# Changes to an antibody Fv against a nuclear transport factor 2 family protein

Target, a nuclear transport factor 2 family protein from Lactobacillaceae: MISQAQQHQKIQTYFQMWLNRDWSRLADLFTSNCVYEECYGPVYRNFAEIQQWINHQKQKQVVTAWPIHEFIDAGPTVIVTWTFAAREQTSYLFDGVSIIHFAADGRFDQVREFEAKHERRYPYENAETKKY

Starting heavy and light variable domains, each numbered sequentially: VH: QVQLVQSGAEVKETGESLNISCKVSGNSFTYEYISWVRQMPGNGLEWMGRILPVVSYKNYRPSFQGHVTISADKSTSTAYLQWRSLKASDTAMYYCARSPAPQGRYAKGDEDRNIWGQGTMVTVSS VL: EIVMTQSPLTLPVTPGAPASISCRSSQSTDDKVYKRFLDWYLQKPGQSPQLLIYLLSKRASGVPDRFSGSGSGTDFTLKISRVEAEDVGVYYCMQDLQHQDFGQGTRLEIK

All structures and binding effects described here are computed, and none has been tested experimentally.

## 1. Heavy G104 and light D31

This candidate changes G to S at heavy position 104 (CDR-H3) and D to Y at light position 31 (CDR-L1). The glycine grazes target Y92, L93 and E119; the aspartate forms salt bridges with target R21 and K58.

With both applied, predicted binding is greatly reduced. No reliable pose emerges. Losing the charge pairs is a plausible cause, but the serine may also contribute.

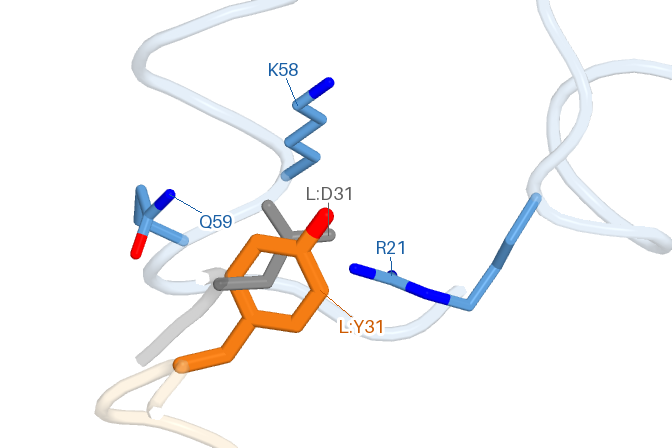
Light D to Y at position 31, with the old side chain gray, the new one orange and target R21, K58 and Q59 blue. Here and below, any dashes link polar atoms that lie close in one sampled model; the description keeps to bonds found in a majority of the models.

## 2. Heavy Y33 and light D96

The changes are Y to W at heavy position 33 (CDR-H1) and D to S at light position 96 (CDR-L3). The tyrosine packs against and hydrogen-bonds to target T64; the aspartate pairs with target R87.

In this variant, predicted recognition improves, and it becomes the parent. Heavy W33 covers target T64 and A65, while light S96 only brushes target R87. Broader ring packing may outweigh the lost polar bonds, though neither change is tested alone.

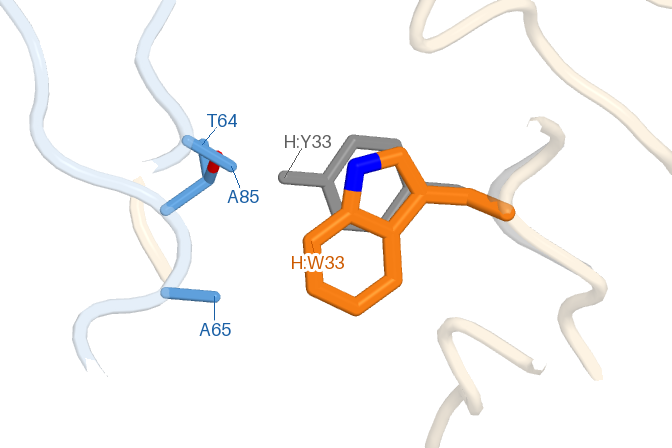
Heavy Y to W at position 33, with target T64, A65 and A85.

## 3. Heavy L52 and R105

The heavy chain takes L to Q at position 52 (CDR-H2) and R to Y at position 105 (CDR-H3). The leucine touches target L93; the arginine lies against target Y40 and Y92, hydrogen-bonding to the former.

For this pair, the computed verdict is strongly unfavorable. The model gives no dependable pose. Either a polar amide at a hydrophobic contact or a rigid ring replacing the flexible arginine could be responsible.

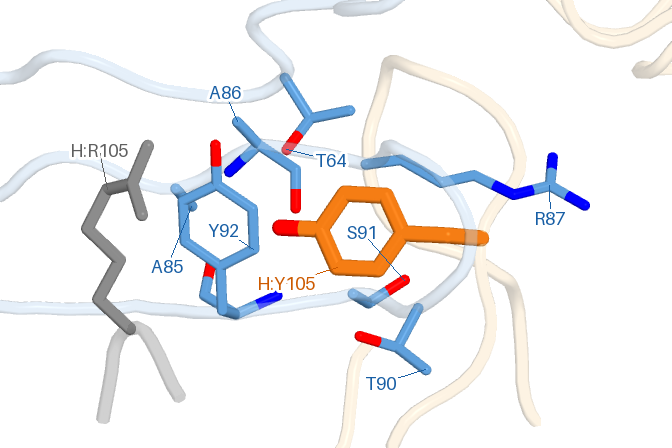
Heavy R to Y at position 105, overlaid on the parent's pose near target R87, T90, S91 and Y92.

## 4. Heavy R113

The change is R to E at heavy position 113 (CDR-H3), where the arginine rests against the like-charged target R87.

With it applied, binding is predicted to stay about the same, and the parent is retained. The glutamate finds no lasting partner, so any relief of repulsion may be offset by lost packing.

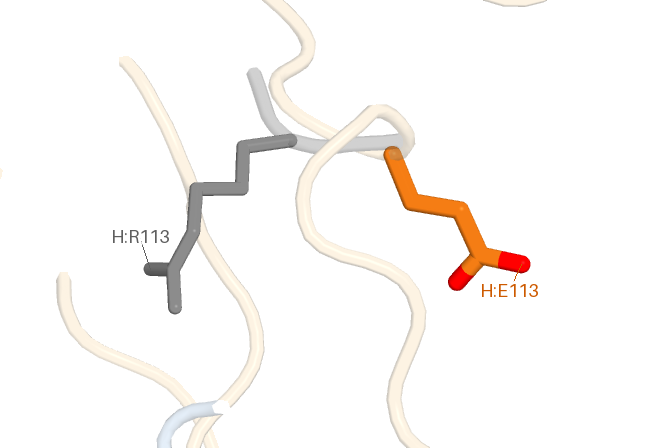
Heavy R to E at position 113, with the parent overlaid on the new pose and no target residue near enough to draw.

## 5. Heavy E111 and R113

CDR-H3 takes E to Y at position 111 and R to H at position 113. The original residues touch target T90 and R87, respectively.

Modeled recognition roughly equals that of the parent, which stays. Neither replacement keeps a stable contact, suggesting that these positions are peripheral.

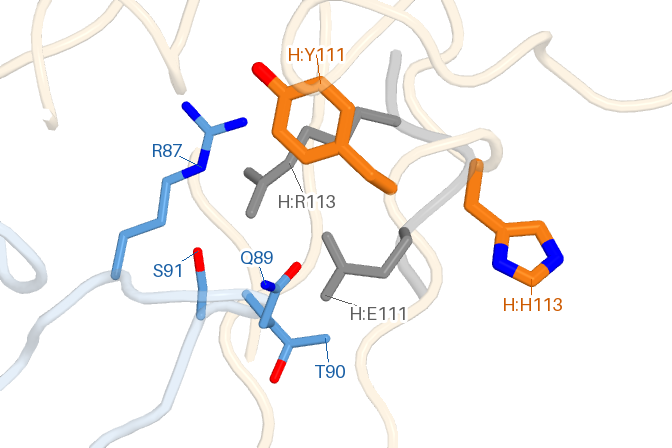
Heavy E to Y at position 111 and R to H at position 113, with target R87, Q89, T90 and S91.

## 6. Heavy Y57

The change is Y to M at heavy position 57 (CDR-H2), whose ring lies against target A65 and P67.

Here the predicted verdict is strongly unfavorable. Methionine keeps only the contact with target A65, and heavy R105 loses its hydrogen bond to target Y40. A flexible chain probably replaces a flat ring poorly on this surface.

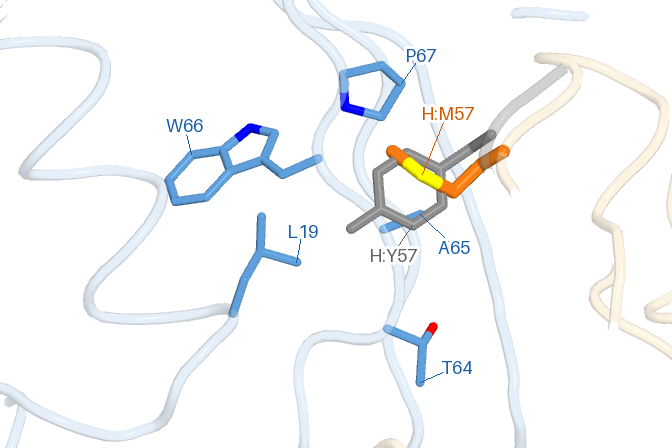
Heavy Y to M at position 57, with target A65, W66 and P67.

## 7. Heavy Y57 and E111

This candidate combines Y to I at heavy position 57 with E to K at heavy position 111. The tyrosine covers target A65 and P67, and the glutamate touches target T90.

With both applied, predicted binding is reduced. Isoleucine reaches both of the tyrosine's partners, lysine holds no persistent contact, and light D31 loses its salt bridge to target K58. This pair alone cannot show which change is responsible.

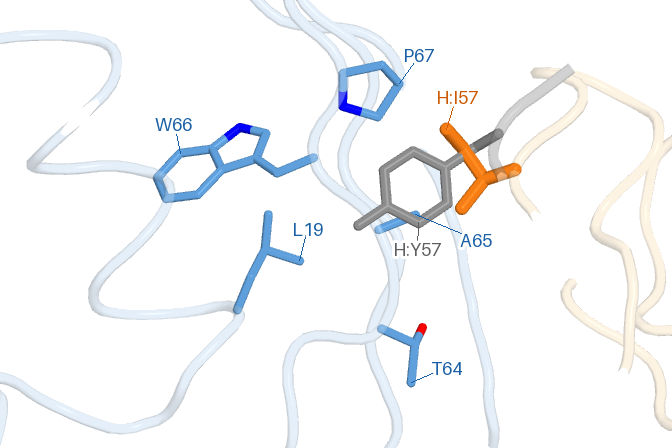
Heavy Y to I at position 57 in the double variant, with target A65, W66 and P67.

## 8. Heavy Y57

Y to I at heavy position 57 is now made alone, again replacing the ring on target A65 and P67.

Computed recognition is poorer than in the parent, so this change suffices to explain the previous result. Both contacts persist, but heavy R105 again loses its bond to target Y40. Together with methionine, isoleucine suggests that aromatic shape matters here beyond simple hydrophobicity.

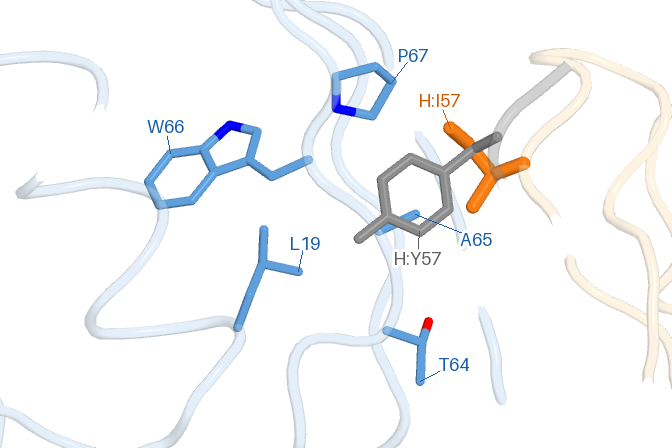
Heavy Y to I at position 57 alone, with target A65, W66 and P67.

## 9. Heavy A101

The change is A to V at heavy position 101 (CDR-H3). The alanine makes only slight contact with target S91 and L93.

The modeled verdict is favorable, and this candidate becomes the parent. Valine packs against target S91, Y92 and L93. Its extra methyl groups likely fill spare room along this strand, outweighing the loss of heavy P102's contact with target S91 and heavy R105's bond to target Y40.

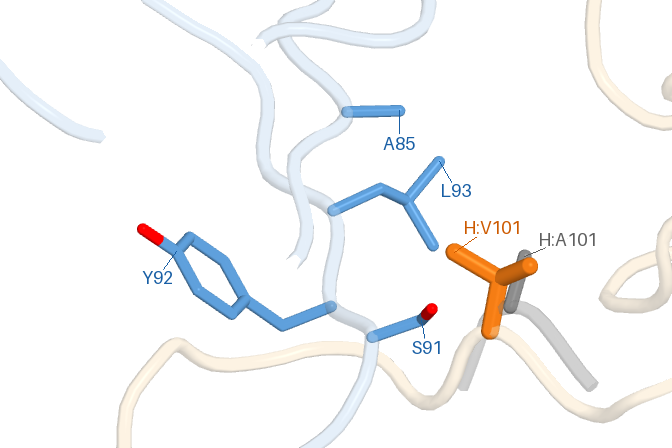
Heavy A to V at position 101, with target A85, S91, Y92 and L93.

## 10. Heavy G109

The change is G to T at heavy position 109 (CDR-H3), which skims target T90.

With it applied, expected binding is essentially maintained, and the parent stays. Threonine is equally marginal to the interface, and a new hydrogen bond from light S96 to target R87 brings no evident benefit.

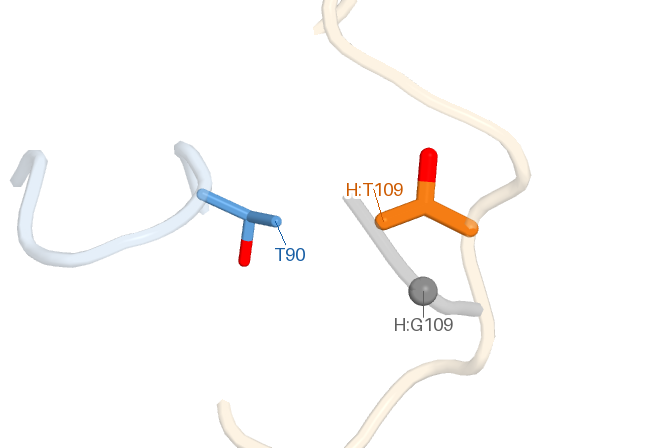
Heavy G to T at position 109 beside target T90, with the parent overlaid on the new pose.

## 11. Heavy V54

The change is V to T at heavy position 54 (CDR-H2), which sits against target H118.

In this variant, predicted recognition improves over the parent, and the change is carried forward. Threonine preserves the packing and adds a hydrogen bond to the histidine, while heavy V55 gains contact with target H69. A hydroxyl on a similarly shaped side chain probably suits the polar imidazole.

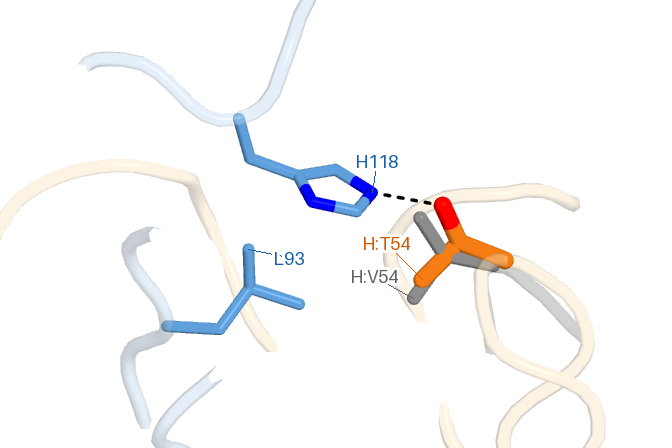
Heavy V to T at position 54, with target L93 and H118.

## 12. Heavy G104 and R105

The heavy chain takes G to R at position 104 and R to S at position 105. The glycine shares a backbone hydrogen bond with target L93; the arginine contacts target Y40 and Y92 and pairs with target E88.

The computed verdict is neutral, leaving the parent in place. Heavy R104 keeps the backbone bond, packs against target Y40, Y92 and F94, and pairs with target E115. Heavy S105 hydrogen-bonds to target K117. The new arginine appears to take over much of the old one's role.

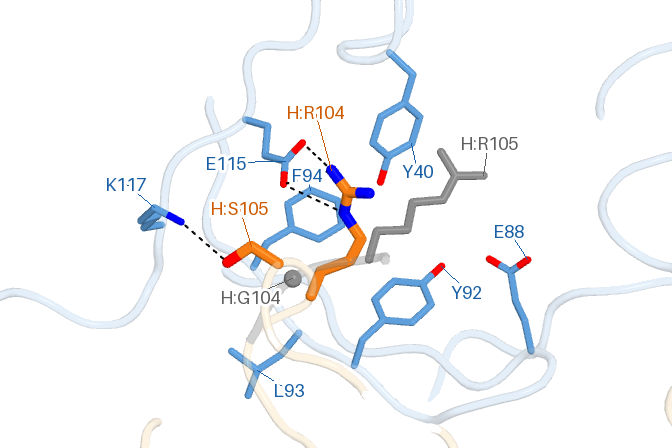
Heavy G to R at position 104 and R to S at position 105, with target Y40, Y92, F94, E115 and K117.

## 13. Heavy V55

The change is V to R at heavy position 55 (CDR-H2), which nestles against target P67, H69 and T83.

With it applied, predicted binding falls sharply. No trustworthy pose is obtained, plausibly because a long, charged side chain cannot fit this compact site.

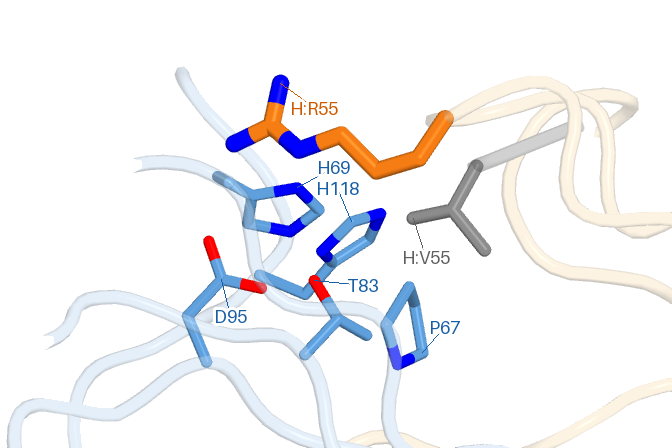
Heavy V to R at position 55, with target P67, H69 and T83.

## 14. Heavy K108 and light V33

The changes are K to Y at heavy position 108 (CDR-H3) and V to Y at light position 33 (CDR-L1). The lysine has no regular partner; the valine contacts target K60 and V62.

Modeled recognition is far poorer than in the parent. Heavy Y108 remains unengaged, light Y33 keeps only target V62, and light D31 loses its bonds to target K58 and Q59. The bulkier ring may displace CDR-L1, although its effect is not isolated.

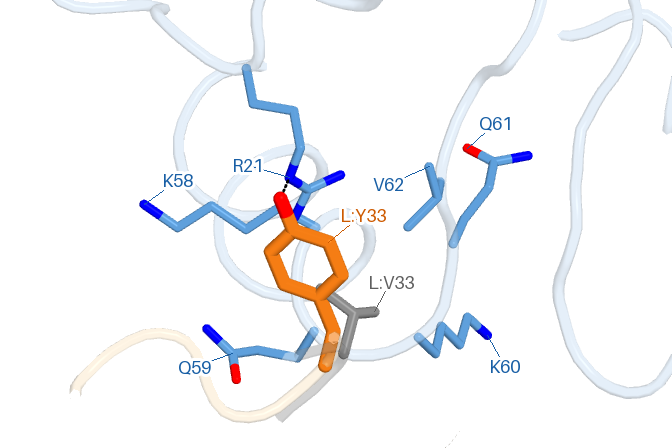
Light V to Y at position 33, with target K58, Q59, K60 and V62.

## 15. Heavy P102

The change is P to L at heavy position 102 (CDR-H3). The proline touches target S91 and forms a backbone hydrogen bond with target L93.

The predicted verdict is favorable, making this the new parent. Leucine packs against target T90 and bonds through its backbone to both target S91 and L93. Unlike proline, it has an amide hydrogen to donate, which probably extends pairing with the target strand. Heavy Y31 and Y106 also gain contacts with target E119 and Y40, respectively.

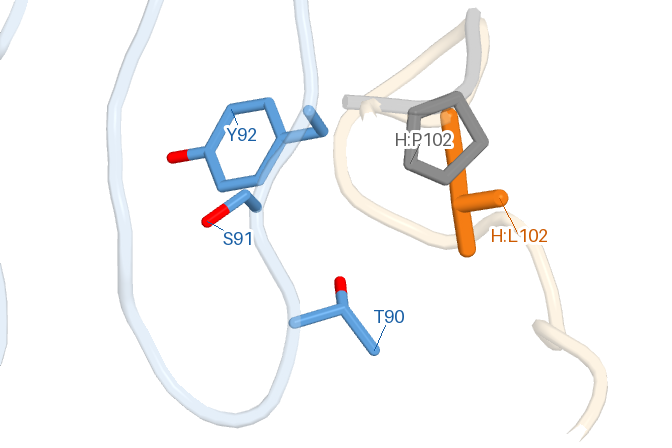
Heavy P to L at position 102, with target T90, S91 and Y92.

## 16. Heavy Q103

The change is Q to E at heavy position 103 (CDR-H3). The glutamine touches target K117 and hydrogen-bonds to the backbone of target H118 and E119.

With it applied, computed binding is largely unchanged, and the parent is kept. Glutamate retains these interactions and adds packing against target H118, but repulsion from target E119 may cancel any gain.

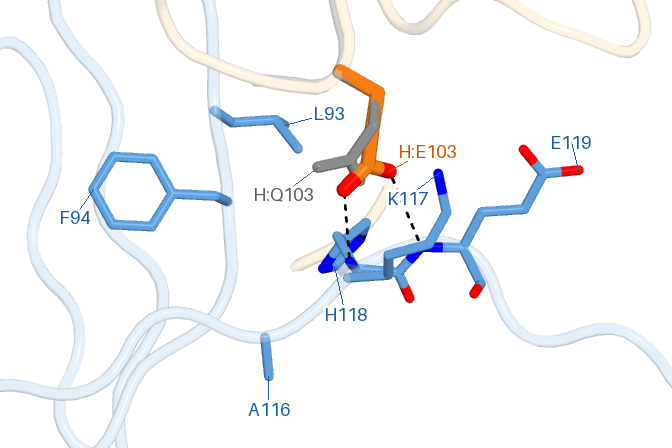
Heavy Q to E at position 103, with target K117, H118 and E119.

## 17. Heavy G104

G to R at heavy position 104 is made with heavy R105 left in place. The glycine's backbone bonds to target L93.

Predicted recognition is poorer than in the parent. The arginine merely grazes target Y92 and L93, the backbone bond disappears, and heavy Y106 leaves target Y40. Heavy R105 may occupy the space it used in candidate 12, though the parent has also since gained heavy L102.

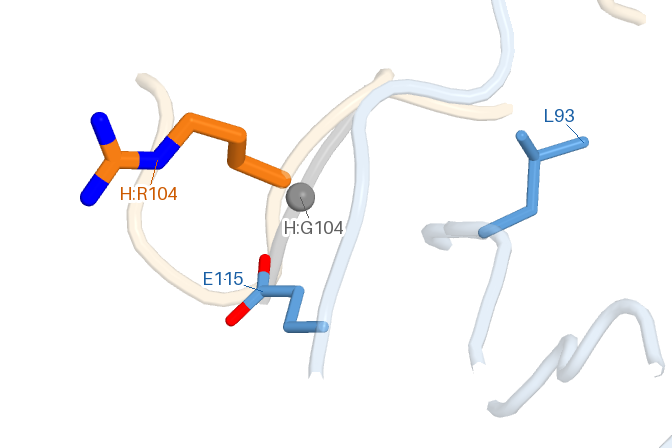
Heavy G to R at position 104, with target L93 and E115.

## Final design and target preferences

Candidate 15 is the best design overall, with a confidently modeled interface and predicted binding far better than at the start. It carries heavy W33, T54, V101 and L102, together with light S96.

Final sequences: VH: QVQLVQSGAEVKETGESLNISCKVSGNSFTYEWISWVRQMPGNGLEWMGRILPTVSYKNYRPSFQGHVTISADKSTSTAYLQWRSLKASDTAMYYCARSPVLQGRYAKGDEDRNIWGQGTMVTVSS VL: EIVMTQSPLTLPVTPGAPASISCRSSQSTDDKVYKRFLDWYLQKPGQSPQLLIYLLSKRASGVPDRFSGSGSGTDFTLKISRVEAEDVGVYYCMQSLQHQDFGQGTRLEIK

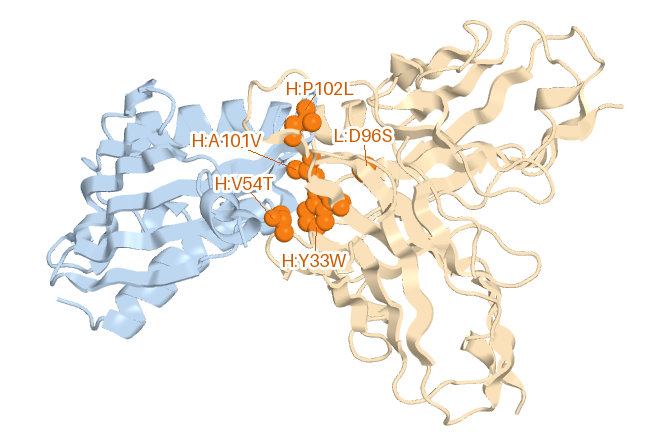
The final complex, with the target pale blue, the binder pale orange and side chains that differ from the start as orange spheres.

The predictions favor a CDR-H3 that follows target S91 to L93, with a branched hydrophobic residue at heavy 101, a backbone hydrogen-bond donor such as leucine at heavy 102, and glycine at heavy 104 while heavy R105 remains. One arginine against target Y40 and Y92 appears sufficient. Along target T64 to P67, they favor aromatic rings at heavy 33 and 57 and a compact residue at heavy 55, with a small hydroxyl side chain at heavy 54 facing target H118.

Evidence from paired changes more tentatively supports keeping heavy L52 on target L93, an acidic light 31 beside target R21 and K58, and a small hydrophobic light 33 on target V62. Heavy 109, 111 and 113 offer little predicted gain. The models argue against aliphatic replacements for heavy Y57, arginine at heavy 55, adjacent arginines at heavy 104 and 105 and, less certainly, bulky rings at light 31 or 33.